Student: The starting design is a nanobody, and its target is a DUF5615 family PIN-like protein from Cytophagales, or possibly one domain of it.

Target sequence: MKLYLDENLSPRFRTCFDSNRFEVFTFQFMGWQGKKNGELLLLLQQEKFRGLITADQLMYSDEQLRRSGLHFFLVRSASDALPDRLSLMNRLNSFLLEHDEKLRQATASKSIVTDGIVSPDLPAGAHLVWIR

Starting nanobody: QVQLVETGGGLVQAGGSLRLSCAASGNNFSSYWFGWFRQAPGKQRELVAAILNTGSTMYADSVKGRFTISRDNTKGSVYLQMNSLKPEDTAVYYCAADSVSPDAGYKMYWGRGTQVTVSS

Co-folded model of the target and the binder:
């Protein structure tokens, strides 16, 4: 399943995902430096991506998200410490593995859900949310 | 860490064919994603074709049906077969490698490039 790691997240985080189940692309590999907002969503649609992993939901309107047909994963760490950010990416990988079949079957016509995942183990201020 | 050396560029007439080779030296060849990129004068570098560690491939729309990327894990080489070449394919072609290993730091590795010139 093709996923895109938004430029607001370190490209190193692509290695946190199971490479046999998920193909996580970066701006460096795609040559998409500075691609964002509606332009990014159009490119992701054209290249048959299924999901976007991003730290900033506010770059996208509800209408853009709904029309994109993409799974959105909002990831925001409570701190800039690398272990905390890696822990959050590893939790996202576990969620993706658990829900792989459901994610492959989901369609673009679904309404936006602002709360997809809340882990009781997350530190205060950390967010890991599936927006469908 | 990986070093990449491209060969097989040159001058060819439109409608002709070329095969580019990328020799990769270093550990864990089978775990890398490889891509061919190209840059024409005054243009941005663009992804032309990619081959993933799983063998899955992707192509830019401008080269679909004409170009084929492949890899040989035994030889540690990546290839780009370019058929039905057009003057618009004229560029410096670069081989690139990207690791998917969770233990490696993120870094893309680049070859020095090979010139492809397609004359009308």
């Amino acid at each position: 399943m093709k996923l895109y790691l938004d430029e607001n997240l370190s490209p190193r985080f692509r290695t946190c995902f199971d490479s046999n189940r998920f193909e996580v692309f970066t701006f460096q590999f795609m040559g998409w430096q500075g691609k964002k907002n509606g332009e990014l969503l159009l490119l992701l649609q054209q290249e048959k991506f299924r999901g976007l992993i991003t730290a900033d939901q506010l770059m996208y309107s509800d209408e853009q998200l709904r029309r994109s047909g993409l799974h959105f994963f909002l990831v925001r760490s409570a701190s800039d410490a690398l272990p905390d950010r890696l822990s959050l990416m590893n939790r996202l990988n576990s969620f993706l593995l658990e829900h792989d079949e459901k994610l492959r079957q989901a369609t673009a016509s679904k309404s936006i859900v602002t709360d997809g995942i809340v882990s009781p183990d997350l530190p205060a201020g950390a967010h890991l949310v599936w927006i469908r | 860490q990986v070093q990449l050396v491209e060969t097989g560029g040159g001058l060819v007439q439109a409608g002709g064919s070329l095969r580019l080779s990328c020799a990769a030296s270093g550990n864990n060849f089978s775990s890398y994603w490889f891509g061919w990129f190209r840059q024409a004068p005054g243009k941005q570098r663009e992804l032309v074709a990619a081959i993933l560690n799983t063998g899955s491939t992707m192509y830019a729309d401008s080269v679909k049906g004409r170009f084929t990327i492949s890899r040989d894990n035994t030889k540690g080489s990546v290839y780009l077969q370019m058929n039905s070449l057009k003057p618009e394919d004229t560029a410096v072609y670069y081989c690139a490698a990207d690791s998917v290993s969770p233990d490696a730091g993120y870094k893309m590795y680049w070859g020095r490039g090979t010139q492809v010139t397609v004359s009308s």

How do the two fit together?

Tutor: The structures and all effects on binding described here come from computation, not from experiment. Residues are numbered sequentially along each chain, without an antibody numbering scheme.

The nanobody covers a target strand bearing E23, V24 and F25, along with the helical residues R14, F29 and M30. Its W33, in CDR1, lies across this patch. From CDR2, A50 meets target F29, L52 meets E23 and F25, and M58 meets F25 and M30. In CDR3, D98 and S99 engage target R14, while Y106 and M108 both reach target Q28.

Student: Take W33→V. The binder's tryptophan rests against target R14, E23, V24, F25 and F29. What does valine do there?

Tutor: It brings a large predicted loss relative to the parent, meaning the best design so far. The model cannot place this variant reliably, so there are no new contacts to read. Valine is hydrophobic too, but probably far too small to span the surface the indole covers.

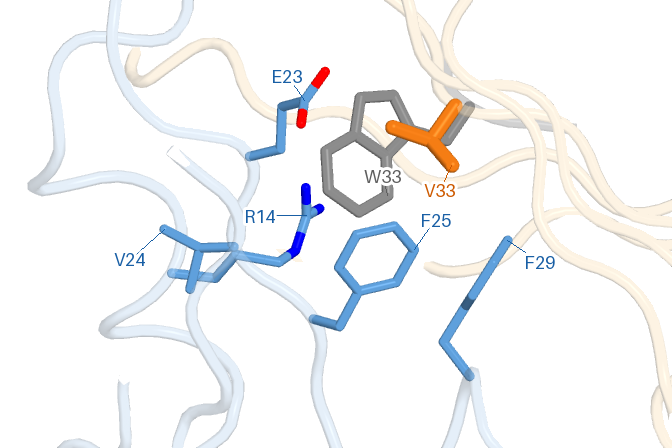
W33→V, with the old side chain in gray, the new one in orange, and target R14, E23, V24, F25 and F29 in blue. Only one of the repeated predictions is pictured each time, with dashes for its possible hydrogen bonds; a bond that most other predictions lack is treated as absent in the text.

Student: Next door in CDR1, F34 only grazes target F29. How does F34→Y fare?

Tutor: That variant is predicted to bind worse, so F34 stays. Tyrosine makes the same marginal contact, which leaves the loss unexplained by the interface. The side chain may face into the nanobody, where a hydroxyl would be awkward to bury.

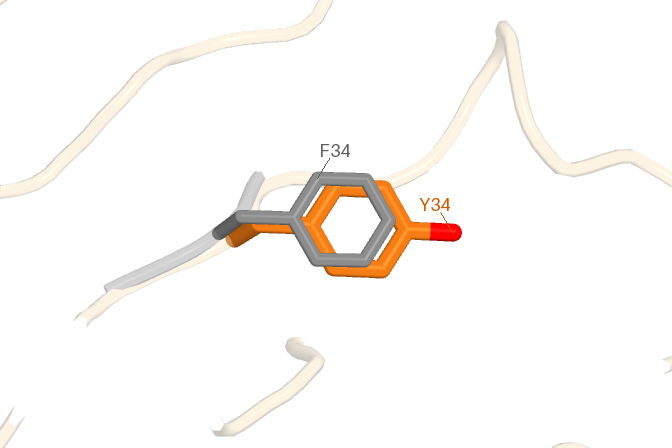
F34→Y, with no target residue close enough to be drawn.

Student: In CDR3, Y106 lies against target P11, R12, R14 and Q28 and hydrogen-bonds to T26. What about Y106→L?

Tutor: Predicted binding is greatly reduced, and no dependable pose emerges. Leucine offers neither a flat ring nor a hydroxyl, so it likely cannot reproduce tyrosine's fit against this largely polar surface.

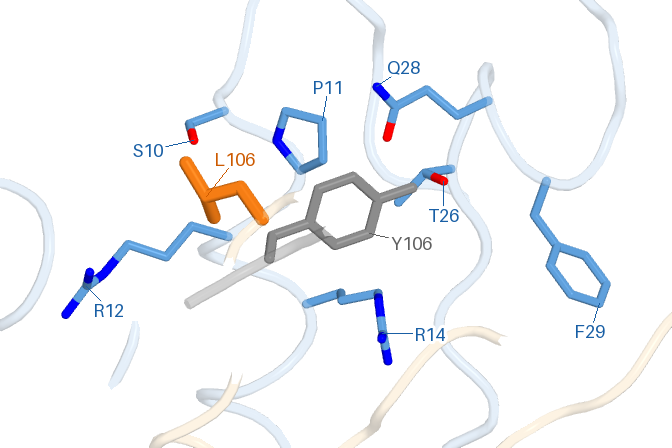
Y106→L among target S10, P11, R12, R14, T26, Q28 and F29.

Student: Back at binder F34, with its faint touch on target F29, what comes of F34→G?

Tutor: By the model, the variant is much less likely to bind, and its position on the target is uncertain. So small a contact hardly accounts for that. Together with the tyrosine result, it suggests that phenylalanine supports the fold beside binder W33.

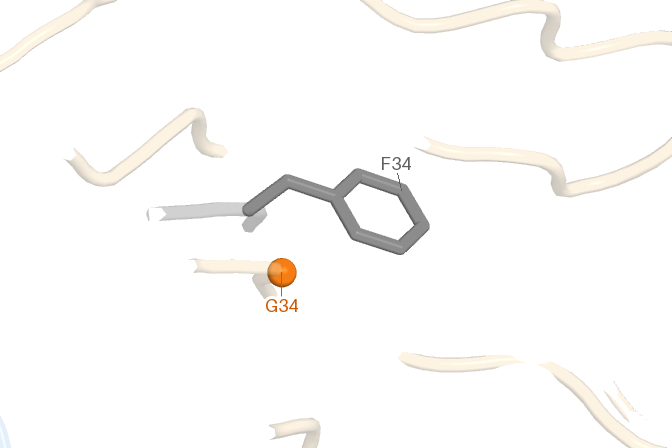
F34→G, with no target residue within drawing range.

Student: N28, also in CDR1, has no lasting contact with the target. Does N28→T matter?

Tutor: It is computed to be unfavorable, and the parent stands. Threonine makes no lasting contact either, so the contacts give no explanation. An effect on the shape of the loop is possible.

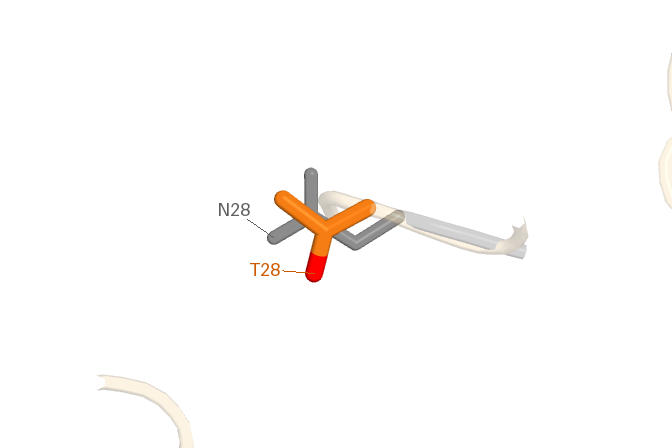
N28→T, with no target residue near enough to show.

Student: Binder D98 forms a salt bridge with target R14 and sits against both that arginine and F29. What happens with D98→I?

Tutor: The predicted loss is large, and the model finds no convincing arrangement for the pair. Isoleucine might suit a phenylalanine neighbor, but it cannot balance arginine's positive charge. Losing that pairing is the likely cost.

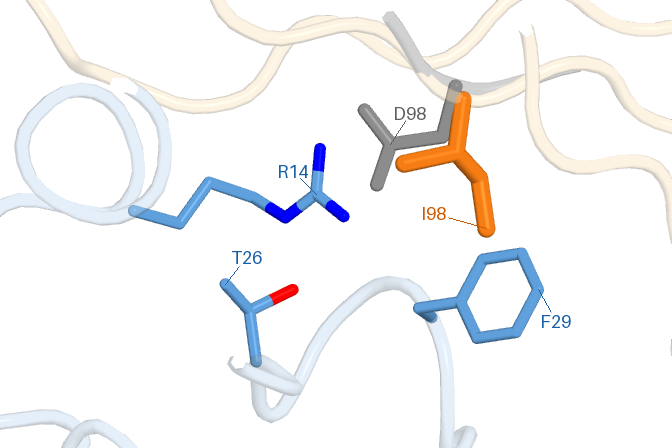
D98→I laid onto the parent's pose, with target R14, T26 and F29.

Student: In CDR2, N53 just brushes the target loop residues S19 and N20. How does N53→M come out?

Tutor: It is predicted to bind far worse, with no trustworthy pose. The light original contacts do not explain a drop that size. Perhaps the longer, nonpolar methionine fits poorly beside a polar loop, or asparagine helps shape the CDR2 turn.

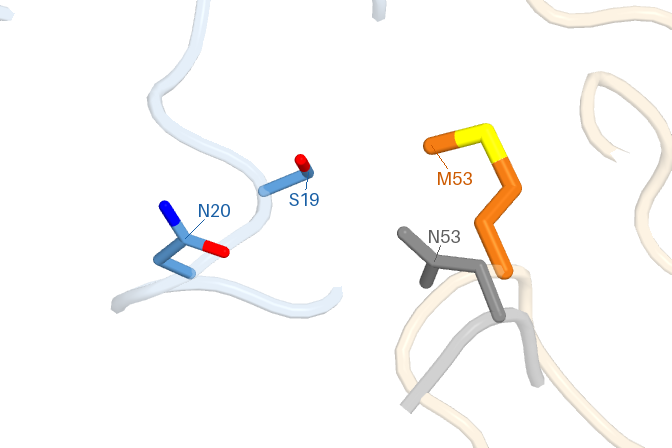
N53→M beside target S19 and N20.

Student: Y106→F keeps the binder ring that meets target P11, R12, R14 and Q28, without the hydroxyl available to T26. What is the result?

Tutor: Predicted binding falls sharply, and the variant cannot be placed with confidence. Since only the hydroxyl differs, a ring alone appears insufficient. The hydrogen bond to target T26 is a plausible reason in this parent.

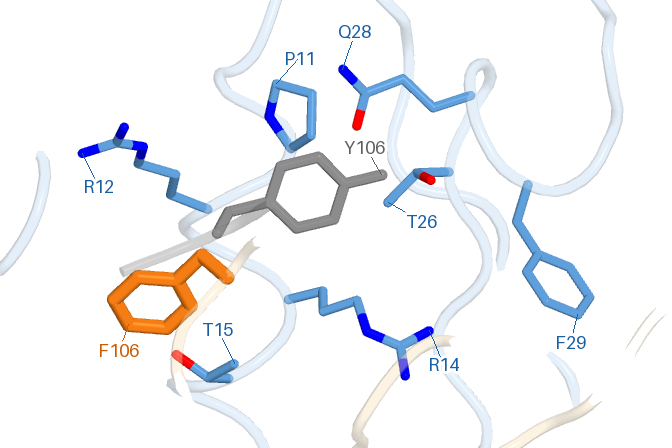
Y106→F with target P11, R12, R14, T15, T26, Q28 and F29.

Student: And Y106→R? Arginine can donate hydrogen bonds, and it would replace the tyrosine lying between target R12, R14 and T26.

Tutor: That mutation is computed to be strongly unfavorable, and the pose is unresolved. Arginine has a different shape and reach, and its positive charge probably sits badly beside the target's arginines.

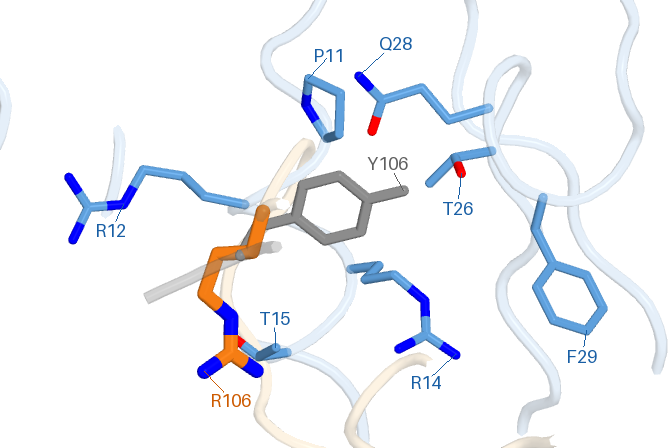
Y106→R laid onto the parent's pose, with target residues including R12, R14, T26 and Q28.

Student: What if Y106→G takes the binder's side chain out of that same site by target P11, R12, R14, T26 and Q28?

Tutor: The result is another large predicted loss without a reliable pose. Glycine supplies neither packing nor a side-chain hydrogen bond. The substitutions at this position together suggest that both ring and hydroxyl matter, and the starting design is still the parent.

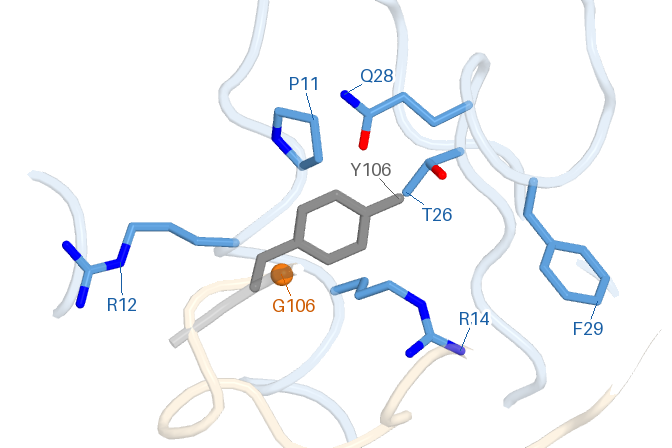
Y106→G laid onto the parent's pose, with target P11, R12, R14, T26, Q28 and F29.

Student: Nearby in CDR3, A104 makes no consistent contact with the target. What does A104→H do?

Tutor: It gives a predicted gain, and this variant becomes the parent. Histidine has no consistent target contact either, so the contacts do not reveal why. It might favor a useful conformation of CDR3, but that is conjecture.

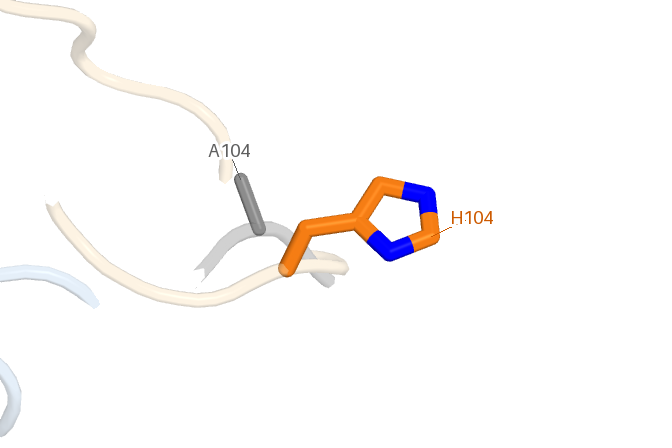
A104→H, with no target residue close enough to appear.

Student: With H104 in place, binder D98 still pairs with target R14 and leans on F29. How about D98→G?

Tutor: The model rates it far less likely to bind than the new parent and gives no firm pose. Bulky isoleucine and tiny glycine both remove the carboxylate, which points to the salt bridge as the important feature.

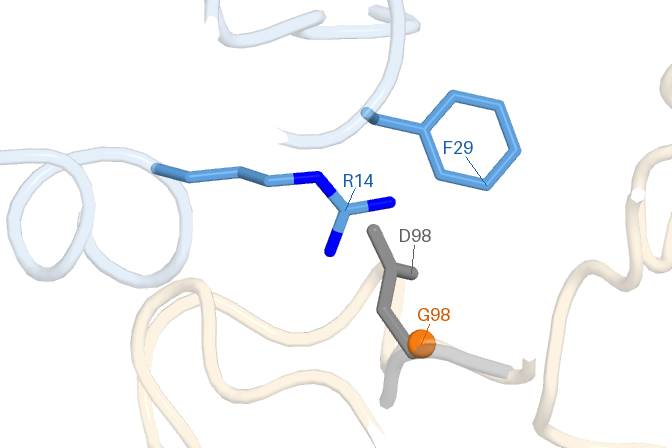
D98→G laid onto the parent's pose, with target R14 and F29.

Student: S101 in CDR3 lightly touches target T15. What follows from S101→E?

Tutor: Predicted binding is essentially unchanged, and the mutation is not carried forward. Glutamate only skims target T15, as serine does. Its charge gains no salt bridge, which may be why it makes so little difference.

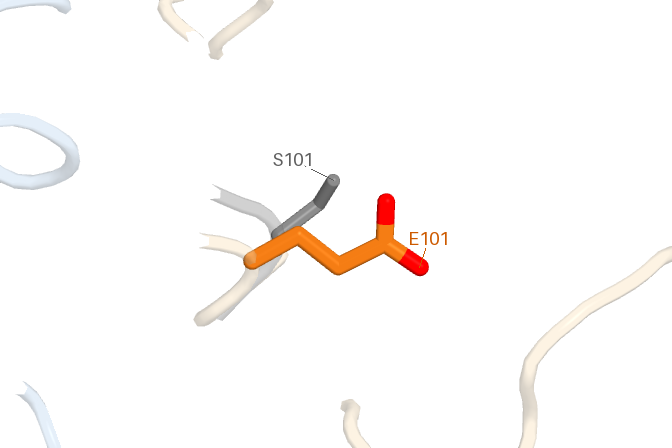
S101→E, with no target residue near enough to be included.

Student: W33→Y puts a different aromatic where the binder's tryptophan meets target R14, E23, V24, F25 and F29. How does it compare?

Tutor: It is predicted to bind much worse, so W33 stays. Tyrosine still contacts target R14 and F29 and adds a hydrogen bond to the V24 backbone, but the packing along E23, V24 and F25 is gone. Elsewhere, binder S56 gains a hydrogen bond to target E23, and binder Y106 loses its contact with target R14. The new hydrogen bonds apparently cannot replace the indole's broad coverage, in line with the valine result.

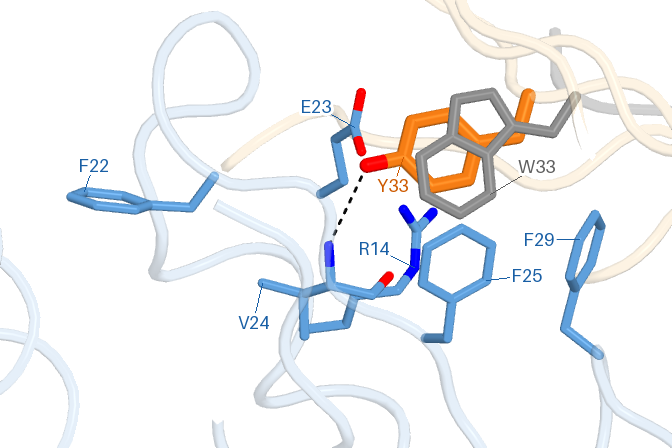
W33→Y with target R14, F22, E23, V24, F25 and F29.

Student: In the parent, S56 of CDR2 scarcely reaches target E23. What is the effect of S56→R?

Tutor: Predicted binding is improved, and the mutation is kept. Arginine lies against target E23 and forms a salt bridge with it, while binder N53 gains a hydrogen bond to target S19. Some packing is lost: binder L47 with target M30, binder M58 with target K2, and binder Y106 with target P11. The likeliest source of the gain is a long, positive side chain reaching an acid at the limit of serine's range, though the other shifts may contribute.

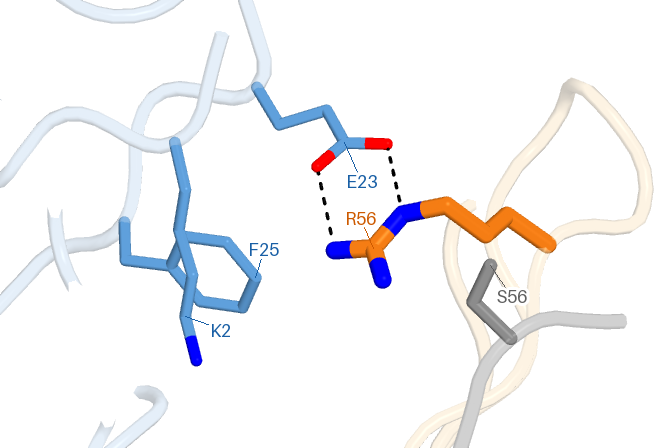
S56→R with target K2, E23 and F25.

Student: Which design comes out best overall?

Tutor: The one carrying A104→H and S56→R. It is predicted to bind far better than the start, with moderate confidence in the modelled interface.

Final nanobody: QVQLVETGGGLVQAGGSLRLSCAASGNNFSSYWFGWFRQAPGKQRELVAAILNTGRTMYADSVKGRFTISRDNTKGSVYLQMNSLKPEDTAVYYCAADSVSPDHGYKMYWGRGTQVTVSS

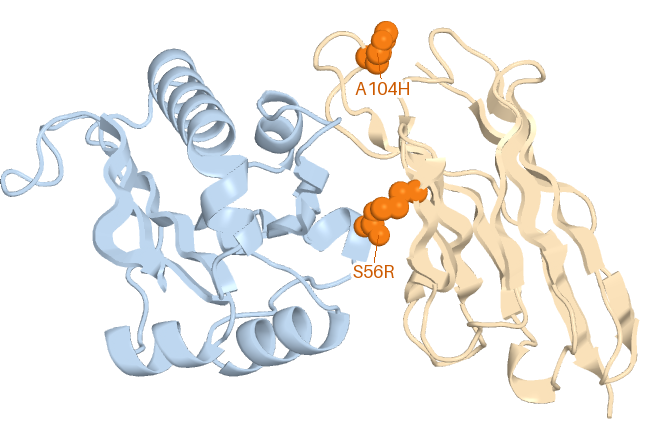
The whole final complex, with the target in pale blue, the binder in pale orange, and the side chains that differ from the start as orange spheres.

Student: So what does this target want from a binder?

Tutor: The predictions favor a hydrophobic center flanked by matched charges. Tryptophan at binder position 33 spans the target's strand and F29, while binder F37, L47, A50, L52, M58 and M108 cover the patch formed by target F25, F29 and M30. Around that center, they favor aspartate at 98 for target R14 and arginine at 56 for target E23.

They also favor asparagine at binder position 53, which ends up hydrogen-bonded to target S19, and tyrosine at 106. That tyrosine's only steady contact in the final model is with target R12, so its earlier hydrogen bond is an uncertain explanation. Histidine at 104, phenylalanine at 34 and asparagine at 28 are preferred in the binder for reasons the contacts do not show.

By these predictions, the things to avoid in the binder are shrinking W33, removing the charge at 98, putting methionine at 53, and assuming that phenylalanine and tyrosine are interchangeable at 34 or 106.